Tuning an antibody against a HypC-family chaperone

The target is a bacterial hydrogenase formation chaperone of the HypC/HybG/HupF family.

Target sequence: MCLAVPMRLIKFEGVNGIAEIDGVKRNVNLSFIENPEIGDYLIIHAGFAIQKLDEKEAMENIRLIKEMWEMQ

Starting antibody Fv: VH: EVQLVQSGAEVKKPGASVKVSCKASGYTFTDYAYHWVRQAPGQGLEWIGYIDLEYDKITYRRKFQGRVTMTADTSTSTVYMELSSLRSEDTAVYYCARTEFLDDGVDVIAYWGQGTLVTVSS VL: DVQVTQSPSSLSASVGDRVTITCRSSQSLDLFDELVILSWYLHKPGKAPQLLIYETSNRASGVPDRFSGSGSGTDFTLTISSLQPEDFATYYCQQKLPGTTTFGQGTKVEIK

Backbone model:
């Protein structure tokens, strides 16, 4: 199964956003996201936000991913 | 021109604290994140943590949690790192560094201060 | 904890040589390649580190094209195609992941 790390939208203007997760920040294109809002959790692929997650899903994904890195 | 100028060398005894300053110039101070990295004699670079002034976020490497504090003074465009309960193994050159969004908006450490030697000895 | 190991720890080379330095993380899943931010730095004694390569293969501004980076997953490489006198230094890879940043132990490139 492919796991994806959600990133939180912290700033945007039009379709150009910045997303962040624990000190990693990247530009993101929001063209595929309807009604983006600051604080949205986004799945990003090739510089594009392709999906929103709700906060509960995002936190669970983050927890699982960190557990996988710590088990290595 | 982007400049980061750090405070001078310090000599401390075990158990003391040290506060290293990093004065920024040539840009809008509060628009960036600042990292602290150290290098002990004969060792590699070791990341300590960062303070992001734009989004008000601070993260410390787990190893330093509880001993390190990062702050900023916007009136002097200065970031600080304070390390408490010093041990001899904390002897190192401490660097501050600023991030930059490079091509495609990836945030990376790009500008470094000159370093501050902190010596911890009995 | 994720650790990053460079190889070799040191090497001796002559001006004009091709130099290859590798960087391997202790374990990372290929599933997260898009979030692995790997950079290379050059560091000379008494000077601040200098960014060479970011995002695996992108040269920072002002970095000569003899420096190139490649890799994926757990294995990354910095190559200097023709070593110049100013390239004798210690090189560090840096792996940045959510919540952590780790430098390799360094590779010292010395004049032969």
């Amino acid at each position: 199964m492919c796991l994806a790390v959600p990133m939180r939208l912290i700033k945007f203007e039009g379709v150009n956003g910045i997303a962040e997760i624990d000190g990693v920040k990247r530009n993101v294109n929001l063209s595929f996201i309807e009604n983006p809002e600051i604080g949205d959790y986004l799945i990003i692929h090739a510089g594009f936000a392709i999906q929103k997650l709700d906060e509960k899903e995002a936190m669970e994904n983050i927890r699982l991913i960190k557990e996988m890195w710590e088990m290595q | 021109e982007v400049q980061l100028v750090q405070s001078g060398a310090e000599v401390k005894k075990p158990g003391a604290s040290v506060k290293v300053s990093c004065k920024a110039s040539g840009y809008t101070f509060t628009d960036y994140a600042y990292h602290w990295v150290r290098q002990a004699p004969g060792q590699g670079l070791e990341w300590i943590g960062y303070i992001d002034l734009e989004y008000d976020k601070i993260t410390y490497r787990r190893k330093f949690q509880g001993r390190v504090t990062m702050t900023a003074d916007t009136s002097t465009s200065t970031v600080y790192m304070e390390l408490s309960s010093l041990r001899s193994e904390d002897t190192a050159v401490y660097y501050c560094a600023r991030t930059e969004f490079l091509d495609d908006g990836v945030d990376v450490i790009a500008y470094w201060g000159q370093g501050t030697l902190v010596t911890v000895s009995s | 904890d994720v650790q990053v190991t460079q190889s070799p720890s040191s090497l001796s080379a002559s001006v004009g040589d091709r130099v290859t330095i590798t960087c391997r993380s202790s374990q990372s899943l290929d599933l997260f390649d898009e979030l692995v931010i790997l950079s290379w730095y050059l560091h000379k004694p008494g000077k601040a580190p200098q960014l060479l390569i970011y995002e695996t293969s992108n040269r920072a501004s002002g970095v000569p094209d003899r420096f190139s980076g490649s890799g994926s997953g757990t294995d990354f490489t910095l190559t200097i195609s023709s070593l110049q006198p100013e390239d004798f230094a210690t090189y560090y890879c840096q792996q940045k992941l959510p919540g952590t940043t780790t430098f390799g132990q360094g590779t010292k490139v010395e004049i032969k």

Numbering is sequential along each chain, and antibody residues are marked heavy or light. The target's site combines charged strands, carrying Lys11, Lys25 and Arg26, with a hydrophobic patch formed by Val5 and the helical residues Ile62, Ile65 and Trp69. All structures and outcomes here are computed, not measured. Each round alters the template, the best design so far.

Round 1. Do heavy Gly105 to Glu and heavy Asp107 to Tyr undermine what the template does well?

Prediction: Yes, severely, and both are dropped. The original residues make backbone hydrogen bonds with target Asn27 and Lys25, respectively. The variant cannot be placed reliably on the target, so the cause stays unclear.

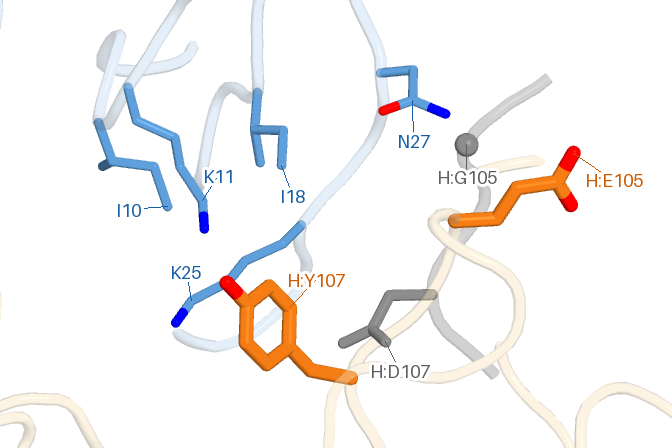
Heavy Gly105 to Glu and Asp107 to Tyr near target Lys25 and Asn27, with old side chains gray, new ones orange and target residues blue. The close-ups each come from a single predicted structure, whose polar contacts are dashed; the description keeps to bonds found in a majority of the models.

Round 2. Is affinity gained or lost with light Phe32 to Ser and light Lys96 to Leu?

Prediction: Modelled affinity rises, and this becomes the template. Ser32 gives up the ring's packing against target Val5, Ile65 and Trp69, though light Leu31 now meets that tryptophan. Leu96 loses a hydrogen bond to target Gly23 but stays against Val24. Leucine may suit that nonpolar neighbour better, but neither swap is tested alone.

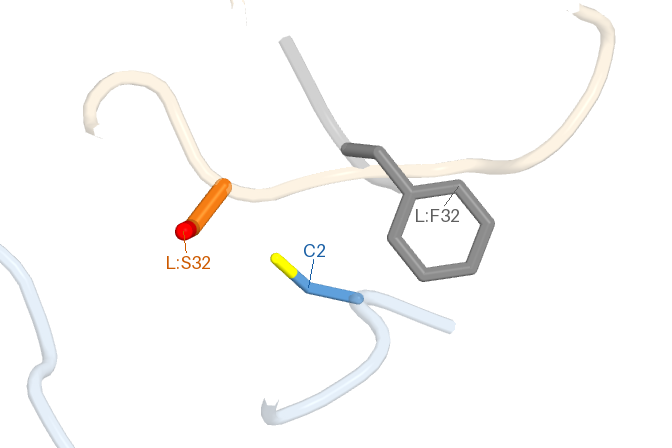
Light Phe32 to Ser near target Cys2, with the old binder overlaid on the new pose.

Round 3. Would you expect heavy Tyr55 to Val and light Ser32 to Phe to destabilise the complex?

Prediction: No, it is likely stabilised, and both swaps carry forward. Val55 touches target Ile10, as tyrosine does. Phe32 rests on target Val5, whereas serine only grazes Cys2 and Leu3. Better hydrophobic burial is plausible, although either swap could be responsible.

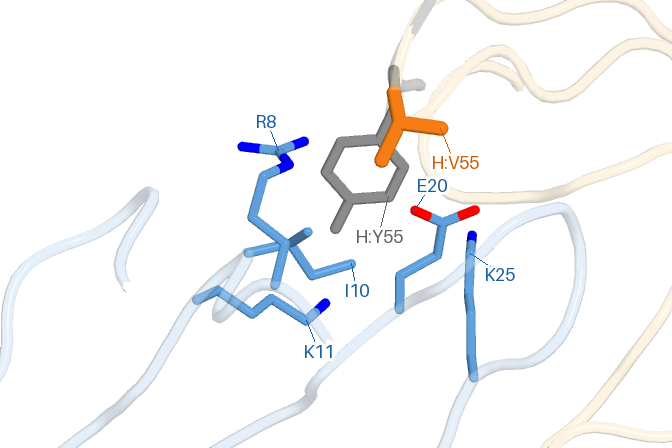
Heavy Tyr55 to Val beside target Ile10, Lys11 and Lys25.

Round 4. Do heavy Gly105 to His and light Asp33 to Pro undermine the template's strengths?

Prediction: No, they build on them and join the template. His105 keeps the backbone bond to target Asn27, while Pro33 sheds aspartate's faint contacts. Heavy Val106, light Leu29 and light Phe32 gain packing against target Arg26, Trp69 and Leu3, respectively, suggesting that the loops settle better.

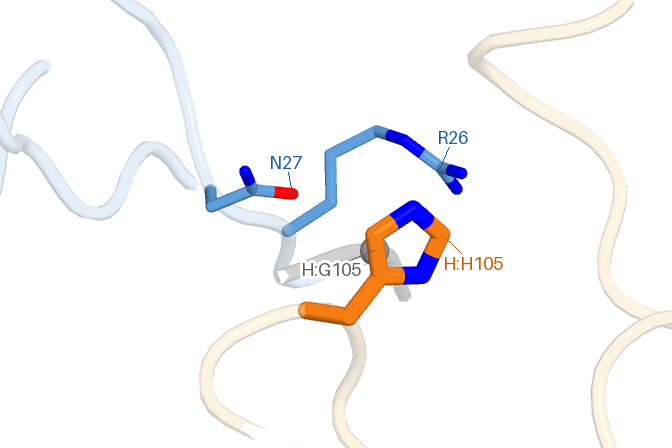
Heavy Gly105 to His beside target Arg26 and Asn27.

Round 5. Does a variant with heavy Asp52 to Tyr and light Leu35 to Met gain or lose affinity?

Prediction: It is expected to lose a great deal, so the template stands. Tyr52 replaces a salt bridge to target Lys25 with a hydrogen bond and packing. Met35 leaves target Ile65 and Trp69 for Met7 and Ile21. Both the lost charge pair and the lost helix contacts may matter.

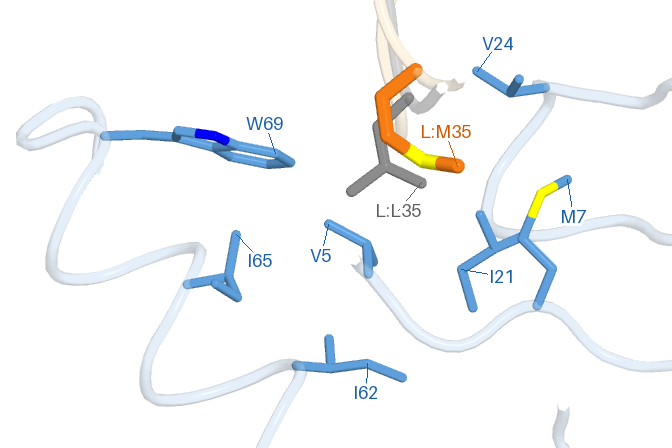
Light Leu35 to Met among target Val5, Met7, Ile21, Ile65 and Trp69.

Round 6. Are heavy Tyr50 to Phe and light Pro98 to Ile likely to destabilise the complex?

Prediction: No, stability likely stays about the same, and the template is retained. Phe50 still touches target Gly23 but lacks the hydroxyl that bonds to its backbone. Ile98 keeps target Ile62 and trades Val24 for Lys66 and Trp69. Gains and losses may cancel.

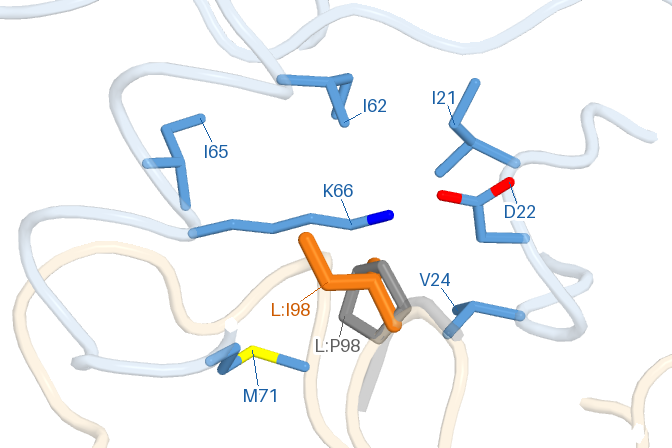
Light Pro98 to Ile near target Val24, Ile62 and Lys66.

Round 7. Do heavy Phe101 to Arg and light Leu96 to Phe undercut the template?

Prediction: Yes, and neither is kept. Phe101 lies across target Ile18, Lys25, Arg26 and Asn27. Arginine packs only against Ile18 and brings positive charge near target Lys11 and Lys25, probably causing repulsion. Phe96 firms up a glancing contact with target Gly23.

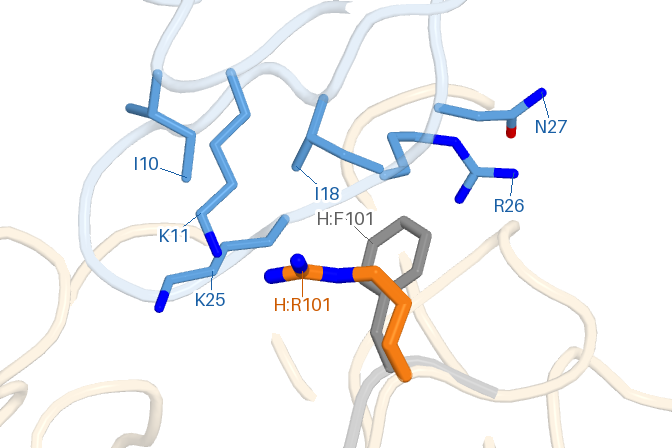
Heavy Phe101 to Arg near target Lys11, Ile18 and Lys25.

Round 8. Does affinity rise or fall with heavy Phe101 to Arg and light Phe32 to Leu?

Prediction: Computed affinity falls, and the template holds. Arg101 again sits near the target's lysines. Phe32 spans target Leu3, Val5, Ile65, Met68 and Trp69, while the smaller leucine reaches only Val5 and Trp69. Both parts of the interface appear to suffer.

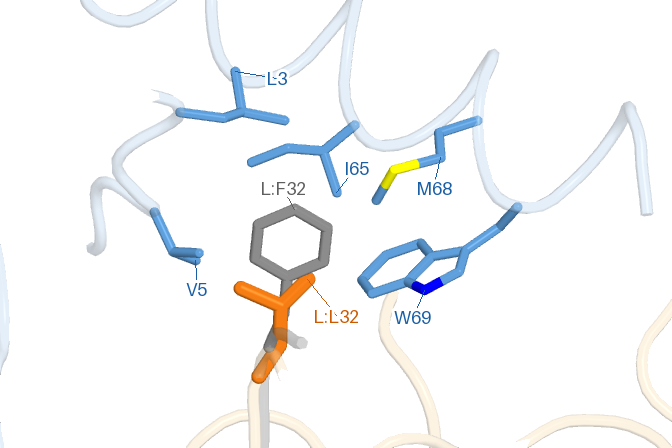
Light Phe32 to Leu near target Val5, Ile65 and Trp69.

Round 9. Would heavy Glu54 to Arg and heavy Asp107 to Ser destabilise the complex?

Prediction: Yes, likely by a wide margin, so both are discarded. Glu54 forms salt bridges with target Lys11 and Lys25, whereas arginine sets a like charge beside Lys25. Ser107 loses the backbone bond to that lysine, and heavy Asp52 loses its bridge too. This region seems to need acidic partners.

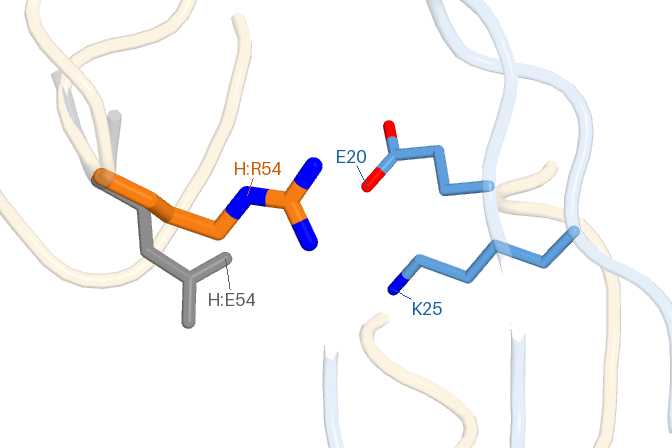
Heavy Glu54 to Arg near target Glu20 and Lys25, with the old binder overlaid on the new pose.

Round 10. Do heavy Val106 to Thr and light Gly99 to Asn undermine the template's fit?

Prediction: Yes, badly, and the template stays. Thr106 exchanges packing against target Arg26 for a hydrogen bond to the Lys25 backbone. Asn99 keeps the backbone bond to target Asp22 and adds packing there. Light-chain contacts with target Ile62 and Ile65 lapse, but these modest changes hardly explain so large a drop.

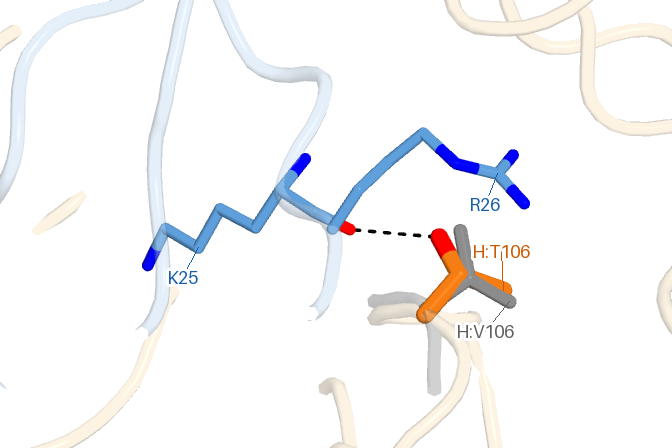
Heavy Val106 to Thr beside target Lys25 and Arg26.

Round 11. Is affinity gained or lost with heavy Phe101 to Ile and light Phe32 to Met?

Prediction: A loss is expected, and the pair is set aside. Ile101 holds only target Ile18, and Met32 misses target Leu3 and Met68. Neither adds charge, which suggests that the breadth of one or both rings matters.

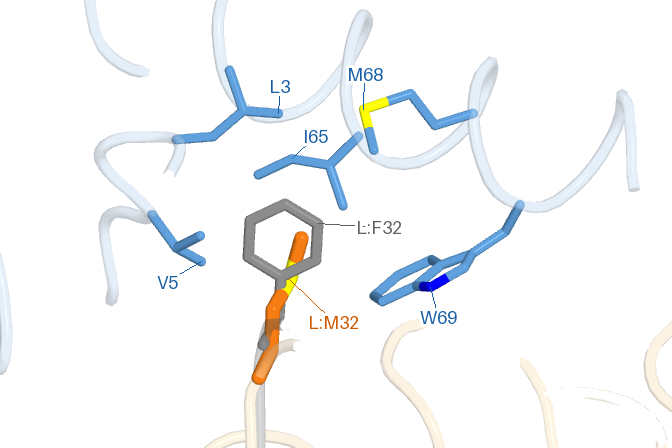
Light Phe32 to Met near target Leu3, Val5, Met68 and Trp69.

Round 12. Would you expect heavy Val55 to Thr and light Phe32 to Ile to destabilise the complex?

Prediction: Yes, it is likely destabilised, so neither carries forward. Thr55 keeps target Ile10 and adds Glu20. Ile32 retains only target Trp69, which light Leu35 and Val36 no longer touch. Thinner coverage of the hydrophobic patch is a plausible cause.

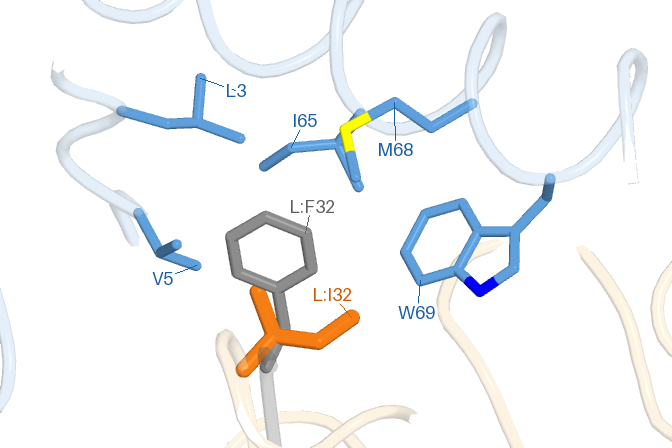
Light Phe32 to Ile near target Val5, Ile65 and Trp69.

Round 13. Do light Leu35 to Ile and light Val36 to Ala erode what the template does well?

Prediction: Yes, and both are dropped. Ile35 keeps target Val5 and Trp69 but exchanges Ile65 for Met7, while the short Ala36 loses valine's contact with Trp69. Earlier branching and reduced size may each cost packing on the helix.

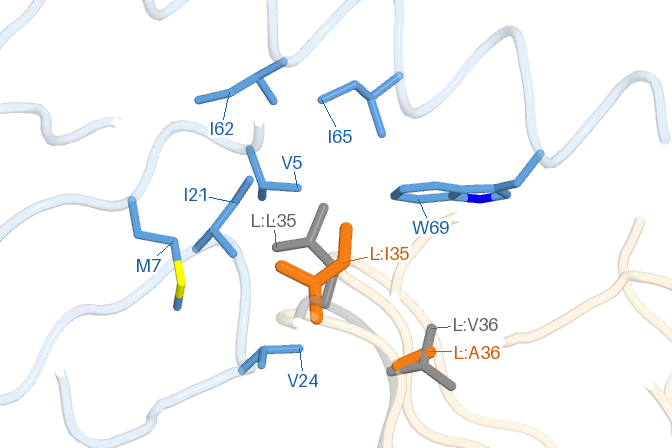
Light Leu35 to Ile and Val36 to Ala near target Met7, Ile65 and Trp69.

Round 14. Does a variant with light Phe32 to Ile and light Pro98 to Tyr gain or lose affinity?

Prediction: It loses modelled affinity, leaving the template in place. Ile32 again reaches only target Trp69. Tyr98 meets target Lys66 instead of proline's partners, Val24 and Ile62. Both swaps seem to give up hydrophobic packing.

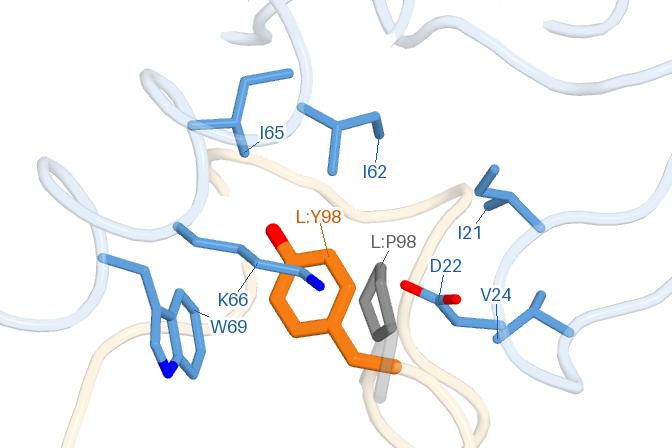
Light Pro98 to Tyr near target Val24, Ile62 and Lys66.

Round 15. Are heavy Phe101 to Arg and light Pro98 to Met likely to destabilise the complex?

Prediction: Yes, sharply, and neither is kept. Arg101 loses most of the ring's packing and approaches the positive target Lys25. Met98 leaves target Val24 and Ile62 for Lys66, and light Leu35 slips off target Ile65 and Trp69. These losses may compound one another.

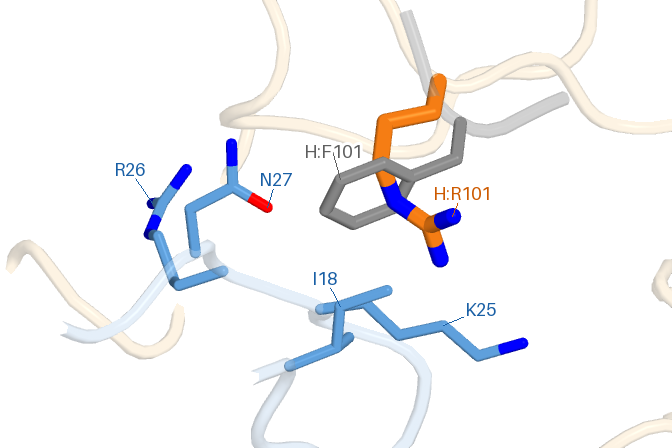
Heavy Phe101 to Arg near target Ile18, Lys25, Arg26 and Asn27.

The best design overall comes from round 4 and is predicted to be far better than the start, with a confidently modelled interface. It carries heavy Tyr55 to Val, heavy Gly105 to His, light Asp33 to Pro and light Lys96 to Leu.

Final sequence: VH: EVQLVQSGAEVKKPGASVKVSCKASGYTFTDYAYHWVRQAPGQGLEWIGYIDLEVDKITYRRKFQGRVTMTADTSTSTVYMELSSLRSEDTAVYYCARTEFLDDHVDVIAYWGQGTLVTVSS VL: DVQVTQSPSSLSASVGDRVTITCRSSQSLDLFPELVILSWYLHKPGKAPQLLIYETSNRASGVPDRFSGSGSGTDFTLTISSLQPEDFATYYCQQLLPGTTTFGQGTKVEIK

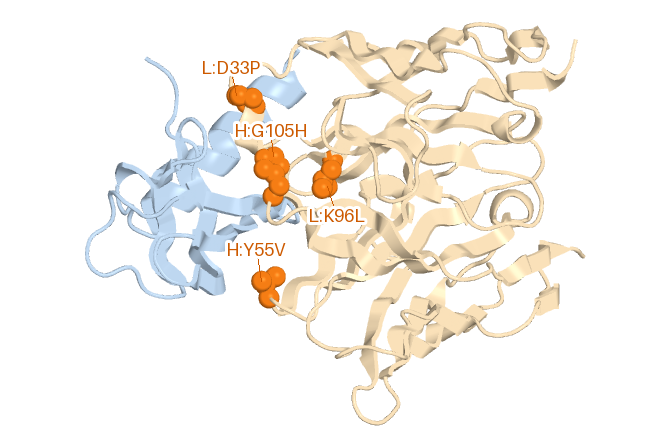
The final complex, with the target pale blue, the binder pale orange and side chains that differ from the start as orange spheres.

Because the swaps come in pairs, preferences at single positions are inferences. Along the strands, the predictions favor acidic heavy Asp52 and Glu54 facing the target's lysines, a broad ring at heavy 101, and nonpolar heavy Val106 against target Arg26. They also favor keeping the backbone bonds from heavy 105, heavy 107 and light 99 to target Asn27, Lys25 and Asp22.

On the hydrophobic patch, they favor aromatic light Phe32 with aliphatic Leu35 and Val36 around target Trp69, plus a light 98 side chain, proline or isoleucine, that reaches target Ile62. They disfavor positive charge near target Lys11 and Lys25, and swaps that thin the packing on the target's helix.